User: The target is a Cyanovirin-N domain-containing protein from Mortierella sp. NVP85.

Target sequence: MSFQLSSTDIHLVDGHILTASCEGGGGWHHATLDLNDFLGNKDGVFDVHSANFSHTAESVSIIVSQDKVTLVASLRKWDGSLNPTQHLDLSKYIVNDSGALRSVVYASPTGSAAALLGRVLRVHDPPSA

Starting nanobody, numbered sequentially: QVQLVESGGGLVQAEGSLRLSCLVSGDVSINGYLGWYRQAPGKQREFVARIDSDGHTEYADSVRGRFTISKDNSKKTLYLQMGSLQPEDTAVYYCRLIGRGDYWGQGTQVTVSS

The two are predicted to dock like this:
């Protein structure tokens, strides 16, 4: 996994939209991925296979290096308190698929398991807005 | 400016049903944590039900199977469907939104007569 090695200008827009220029097909492509589509906050800790993390997060940023891309945020807990400075390595869950950013989220037994396998690029579920 | 306003409380006989609503207004998403809490006279406020940011629900053991929490994003409204009500469910019910802030409603009274 290591989408950062084939991508440049990696940054967040609005605290939840991962944006980059990604190499693919002999060229470079503007790519976005809404992290709210697969990342959540479970009682103050990042949770993949979830959603809408940014709605309970503060001070959201990323740190980009050759080794990884780290999402950093303070996350609200179920009691309302803020769990500061949580980290998630995005390079474990995101690939550059021929110039497009894609999440790789392994199936959960509780629902859209088939939709979460490597082909889940919202074929039947277009992005909001 | 975020406000939470509960409605739908009242007097109901045991084994009856009520549906509570919580209208959320202001510049806030309801994709945070949304929940219901209750406080009976002389008791501490207790958790009833929660919807997490991804739509998963949790319930207190005392209401599991009888109450259903849900929301309607288009109306910015949280619901609590209460069935098989017992006198022990008598309380003031509060909605709560945990997002970028922590917000409470003013409560609605539910009274279950035997």
């Amino acid at each position: 996994m290591s989408f950062q090695l084939s991508s440049t200008d990696i940054h967040l827009v609005d605290g939840h939209i991962l944006t980059a220029s990604c190499e693919g097909g002999g060229g470079w492509h503007h790519a976005t991925l809404d992290l709210n589509d697969f990342l959540g906050n479970k009682d103050g800790v990042f949770d993949v296979h979830s959603a809408n993390f940014s709605h309970t997060a503060e001070s959201v940023s990323i740190i980009v290096s050759q080794d990884k891309v780290t999402l950093v945020a303070s996350l609200r807990k179920w009691d309302g308190s803020l769990n500061p400075t949580q980290h998630l390595d995005l390079s474990k869950y995101i690939v550059n698929d021929s110039g497009a950013l894609r999440s790789v989220v392994y199936a959960s037994p509780t629902g859209s398991a088939a939709a979460l396998l490597g082909r889940v690029l919202r074929v039947h579920d277009p992005p909001s807005a | 400016q975020v406000q939470l306003v509960e409605s739908g409380g009242g007097l109901v006989q045991a084994e009856g049903s009520l549906r509570l609503s919580c209208l959320v207004s202001g510049d806030v998403s309801i994709n945070g944590y949304l929940g219901w809490y209750r406080q009976a006279p002389g008791k501490q406020r207790e958790f009833v039900a929660r919807i997490d940011s991804d739509g998963h629900t949790e319930y207190a053991d005392s209401v599991r199977g009888r109450f259903t929490i849900s929301k309607d994003n288009s109306k910015k409204t949280l619901y609590l469907q209460m069935g098989s009500l017992q006198p022990e469910d008598t309380a003031v019910y509060y909605c709560r939104l945990i997002g970028r802030g922590d917000y409470w409603g003013q409560g609605t009274q539910v009274t279950v007569s035997s």

Model: All structures and outcomes here are computed, and none has been confirmed by experiment.

User: Does changing the binder's CDR2, with D to N at position 52, S to T at 53 and G to S at 55, weaken binding?

Model: No, predicted binding is stronger, making this the current lead. Binder N52 keeps a hydrogen bond to target W78, though the aspartate's packing there and salt bridge to target K42 disappear. Binder T53 preserves the hydrogen bonds to target A51 and N52, and binder S55 grazes target T110. Elsewhere, binder Y33 gains packing against target R76, and binder R100 a hydrogen bond to target S54's backbone. No single substitution can be credited.

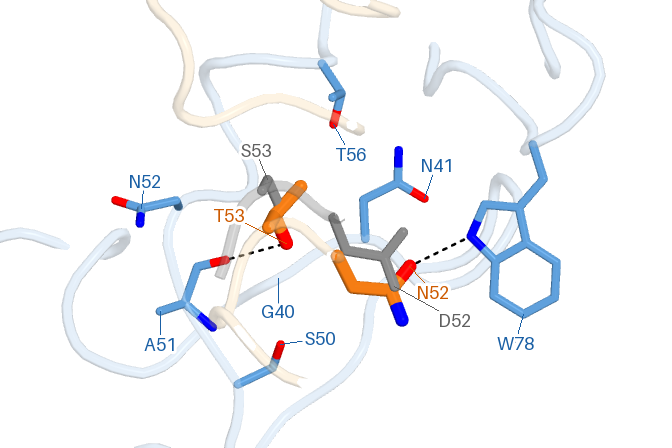
Binder positions 52 (D to N) and 53 (S to T) near target A51, N52 and W78, with old side chains gray, new ones orange and target residues blue. These views use one predicted model apiece and draw its polar contacts as dashes; the text follows the consensus of the predictions, so the two can differ.

User: Is the variant with T to N at position 53 and D to G at 54 stronger or weaker than the current lead?

Model: Much weaker, in the prediction, with no reliable pose. In the lead, binder T53 and D54 hydrogen-bond to target S50, A51 and N52. Glycine removes the side chain facing S50 and may loosen the loop.

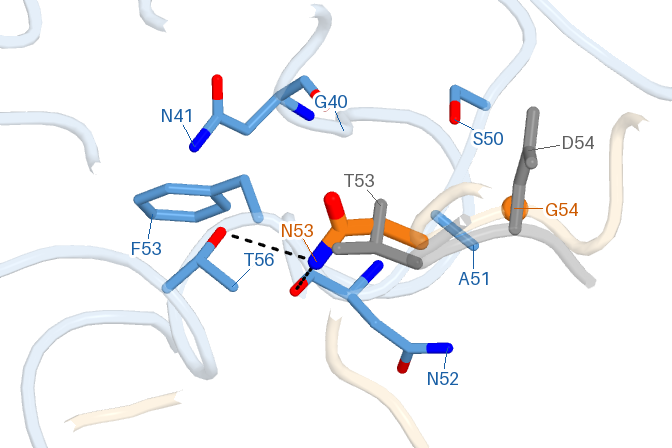
T to N at 53 and D to G at 54, near target S50, A51 and N52.

User: Categorise D to T at position 54 with G to N at 99: affinity-enhancing, reducing or neutral?

Model: Strongly affinity-reducing, as modelled, and the placement is uncertain. Threonine removes a negative charge near target D47, but may not reproduce the aspartate's bond to target S50. Binder G99, in CDR3, skims target H55, T56 and R76, where room may be limited.

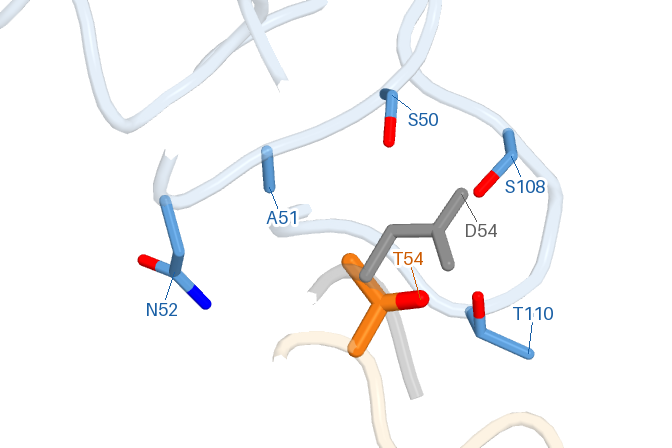
D to T at 54, near target S50 and A51.

User: Characterise the effect of Y to E at position 33, D to L at 54 and R to T at 100.

Model: Very unfavourable: predicted binding suffers, and no dependable pose emerges. Binder Y33, in CDR1, lies against target N41, T56, R76, K77 and W78, a surface glutamate probably cannot cover. Leucine's side chain also cannot hydrogen-bond to target S50, and threonine lacks arginine's reach.

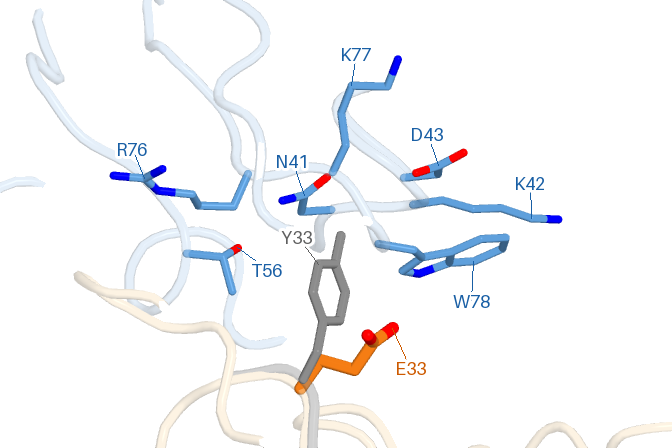
Y to E at 33, overlaid on the earlier pose, near target N41, T56 and W78.

User: Does R to S at position 50 with G to L at 99 weaken binding?

Model: Yes, greatly, according to a prediction that yields no convincing pose. Serine is probably too short to replace binder R50 against target W78, while leucine may crowd target H55 and T56.

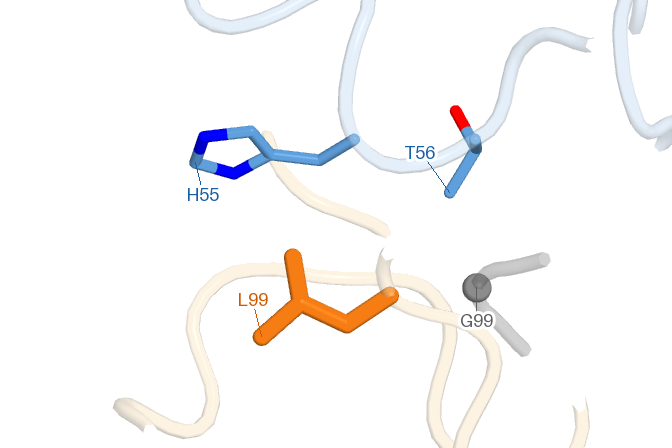
G to L at 99, near target H55 and T56.

User: Which describes S to L at position 29 with G to E at 99, stronger or weaker?

Model: Far weaker, as computed. Binder S29 hydrogen-bonds and packs with target H55, whereas leucine makes no lasting contact. Binder E99 does reach H55, but binder N31 loses its packing on target N52. The added side chain may disturb the neighbouring fit.

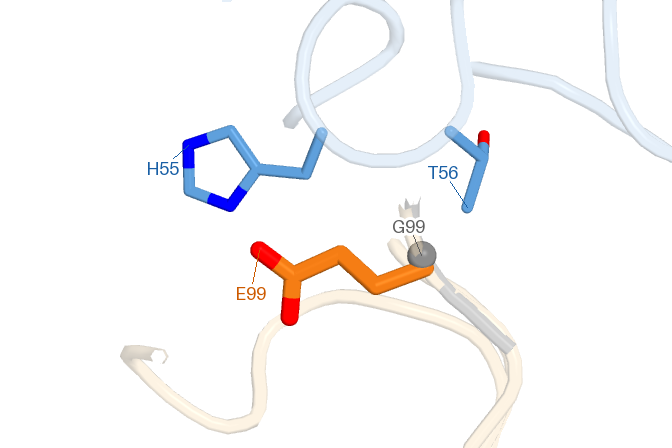
G to E at 99, near target H55 and T56.

User: How would you categorise Y to T at position 33 with D to S at 54?

Model: Sharply affinity-reducing in the model, with no trustworthy pose. Threonine is much smaller than the ring that meets target T56 and W78, and serine may not substitute for aspartate beside target S50.

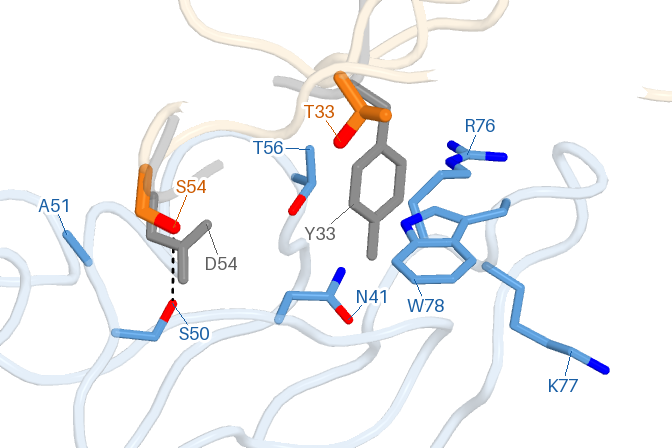
Y to T at 33 and D to S at 54, near target S50, T56 and W78.

User: What is the effect of V to I at position 28 with Y to F at 33?

Model: Favourable: predicted binding improves, and this becomes the current lead. Binder F33 gives up tyrosine's hydrogen bonds to target N41, D43 and R76 but keeps its packing, suggesting the ring matters more than the hydroxyl. Neither residue at binder position 28 holds a contact. Binder N52 gains packing on target W78, and binder R96 bonds to that residue's backbone, while binder S29 and R100 lose bonds to target H55 and R76, respectively.

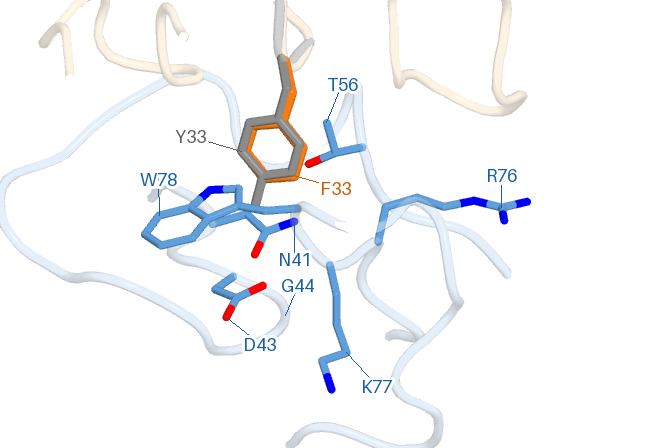
Y to F at 33, near target N41, T56, R76, K77 and W78.

User: Does R to M at position 50 with S to Q at 55 make a weaker binder?

Model: Yes, predicted binding is much weaker. Binder M50 still rests on target W78, and binder Q55 only brushes target N52 and T110. Binder Y37 gains a bond to target W78's backbone, while binder N31 leaves target N52. These shifts hardly explain so large a drop.

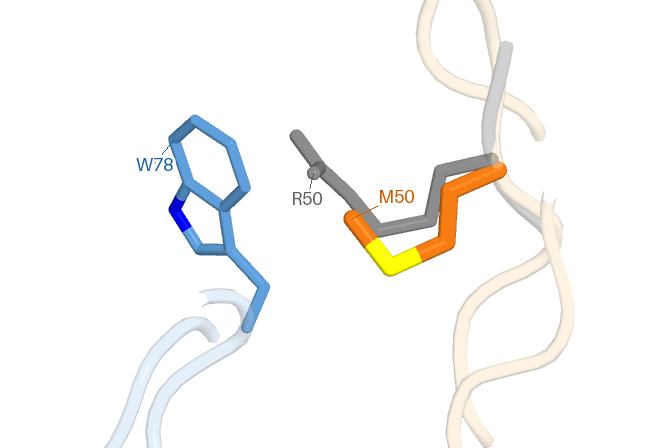
R to M at 50, beside target W78.

User: Is S to T at position 29 with N to Y at 52 stronger or weaker?

Model: Much weaker, as predicted, and the pose is unresolved. Binder S29 only grazes target H55, but binder N52 hydrogen-bonds and packs with target W78, where tyrosine may be too bulky.

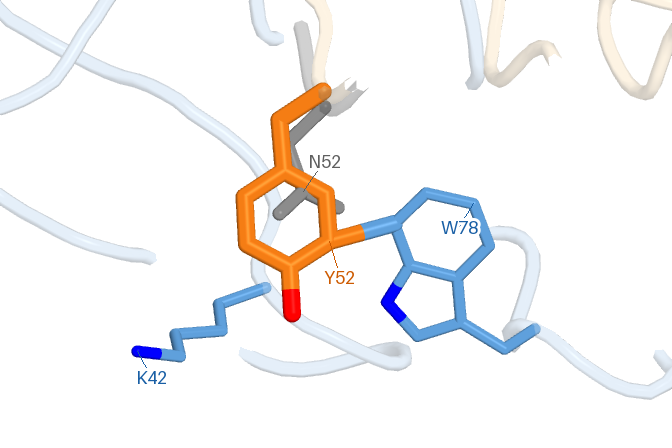
N to Y at 52, near target K42 and W78.

User: Categorise F to M at position 33 with T to S at 53.

Model: Strongly affinity-reducing, by prediction. Binder S53 keeps threonine's contacts. Binder M33 retains target T56, R76 and W78 but loses N41 and K77, and binder E58 slips off target W78. A flexible chain seems to cover this patch less well than a ring.

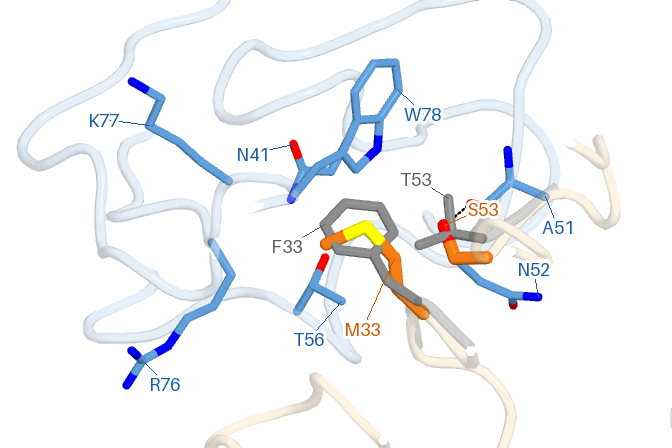
F to M at 33 and T to S at 53, near target N41, N52 and W78.

User: Characterise S to P at position 55 with D to N at 102.

Model: Unfavourable: modelled binding suffers. Proline loses serine's faint contact with target T110 and may strain CDR2. Binder N102, like aspartate, only skims target D79 and G80. Binder S29 and R100 regain their lost bonds, but binder N31 stops packing on target N52.

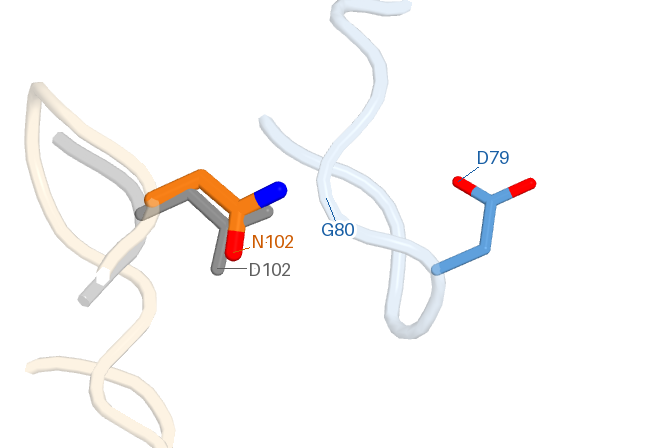
D to N at 102, near target D79 and G80.

User: Do N to D at position 31, F to L at 33 and T to S at 53 weaken binding?

Model: Yes, severely in the prediction, which finds no secure pose. Aspartate adds charge where binder N31 meets target N52 and H55, and leucine removes the flat ring beside target W78. Either could contribute, as could the serine.

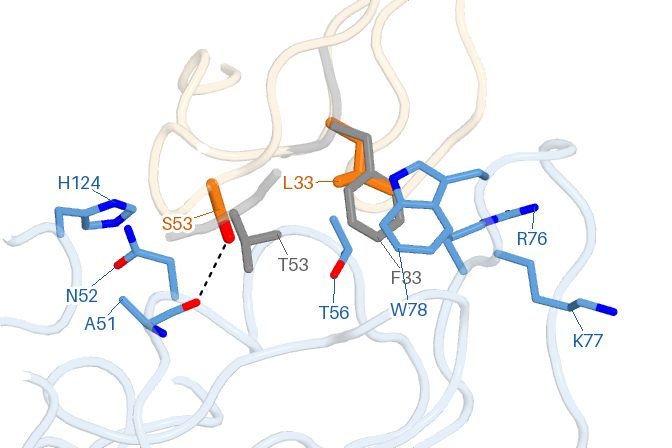
F to L at 33 and T to S at 53, near target N52, T56 and W78.

User: Stronger or weaker with R to N at position 50 and T to I at 53?

Model: Far weaker, as modelled, with the placement in doubt. Asparagine shortens the side chain resting on target W78. Isoleucine lacks the hydroxyl that probably bonds to target A51's backbone.

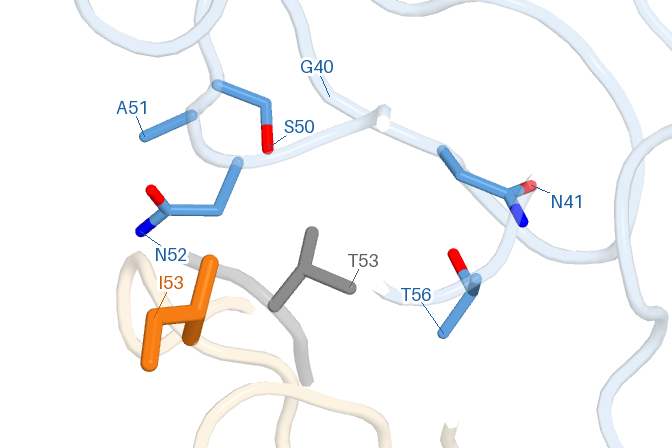
T to I at 53, near target A51 and N52.

User: Which category fits S to Y at position 29 with E to Q at 58?

Model: Affinity-reducing, as computed. Binder Y29 loses serine's light touch on target H55, while binder Q58 still packs on target W78. Binder R100 regains its bond to target R76, but binder N31 and R96 lose contacts with target N52 and W78, respectively, which may outweigh it.

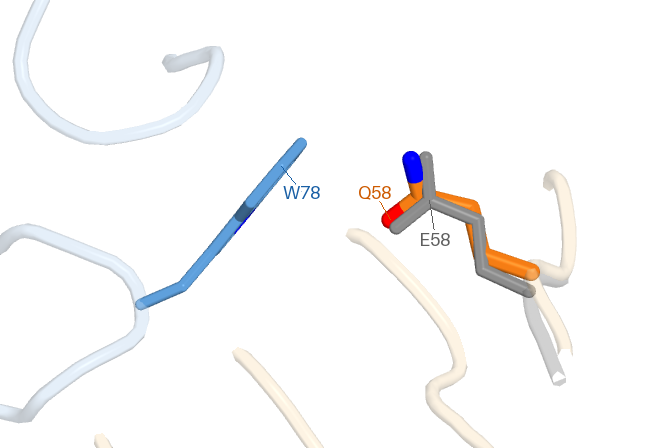
E to Q at 58, beside target W78.

User: What effect does N to Y at position 31 with F to M at 33 have?

Model: An unfavourable one on predicted binding. Binder Y31 keeps the packing on target N52 and H55, but methionine again misses target N41 and K77. Renewed bonds from binder S29 and R100, and packing of binder D102 on target G80, apparently fail to compensate.

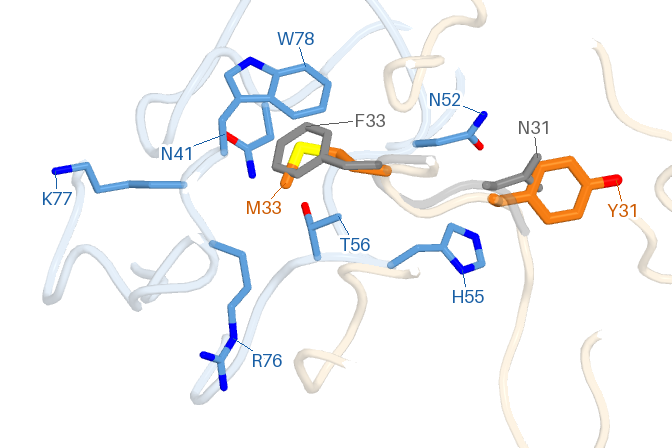
N to Y at 31 and F to M at 33, near target N41, H55 and W78.

User: Does G to A at position 32 with E to H at 58 weaken binding?

Model: No, predicted binding strengthens, making this the current lead. Binder A32, like glycine, grazes target H55 and T56, and binder H58 drops glutamate's contact with target W78. Binder N31 loses packing on target H55, while binder N52 and R96 each lose a contact with target W78. The contacts do not explain the gain, though alanine might steady CDR1.

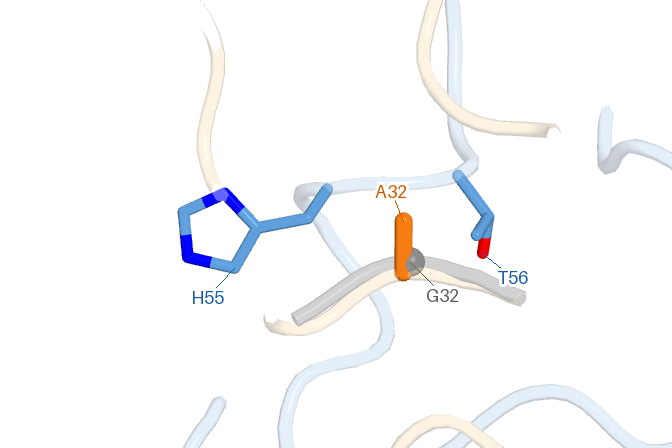
G to A at 32, near target H55 and T56.

User: Which design is best overall, and what does this target want?

Model: The best carries I28, A32, F33, N52, T53, S55 and H58, and is predicted to bind far better than the start, in a confident pose: QVQLVESGGGLVQAEGSLRLSCLVSGDISINAFLGWYRQAPGKQREFVARINTDSHTHYADSVRGRFTISKDNSKKTLYLQMGSLQPEDTAVYYCRLIGRGDYWGQGTQVTVSS

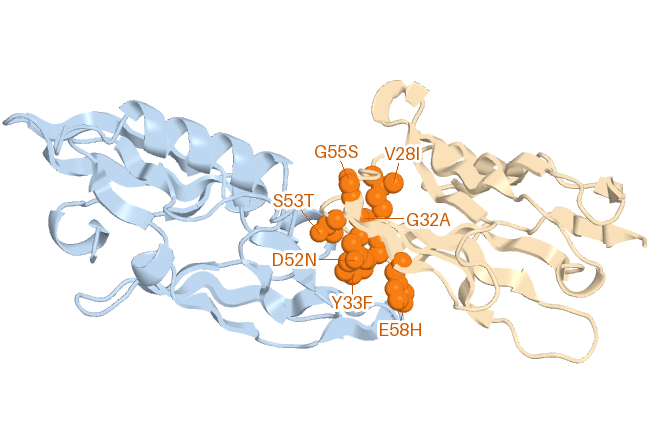
The final complex, target pale blue and binder pale orange, with substituted side chains as orange spheres.

The predictions favour an aromatic ring at binder position 33, against target N41, T56, R76 and W78, with no hydroxyl required. Target W78 also meets binder R50, I98 and a compact hydrogen-bonding N52. Along target S50, A51 and N52, they favour a small hydroxyl side chain at binder position 53 and aspartate at 54, despite nearby target D47. Binder S29 and R100 contact target H55, binder R96 bonds to target D79's backbone, and binder H56 rests on target S108 and T110.

They disfavour losing the ring at binder position 33, replacing R50 or D54, and adding bulk at 29, 52 or 99. Substitutions always come in combination here, so each preference is an inference.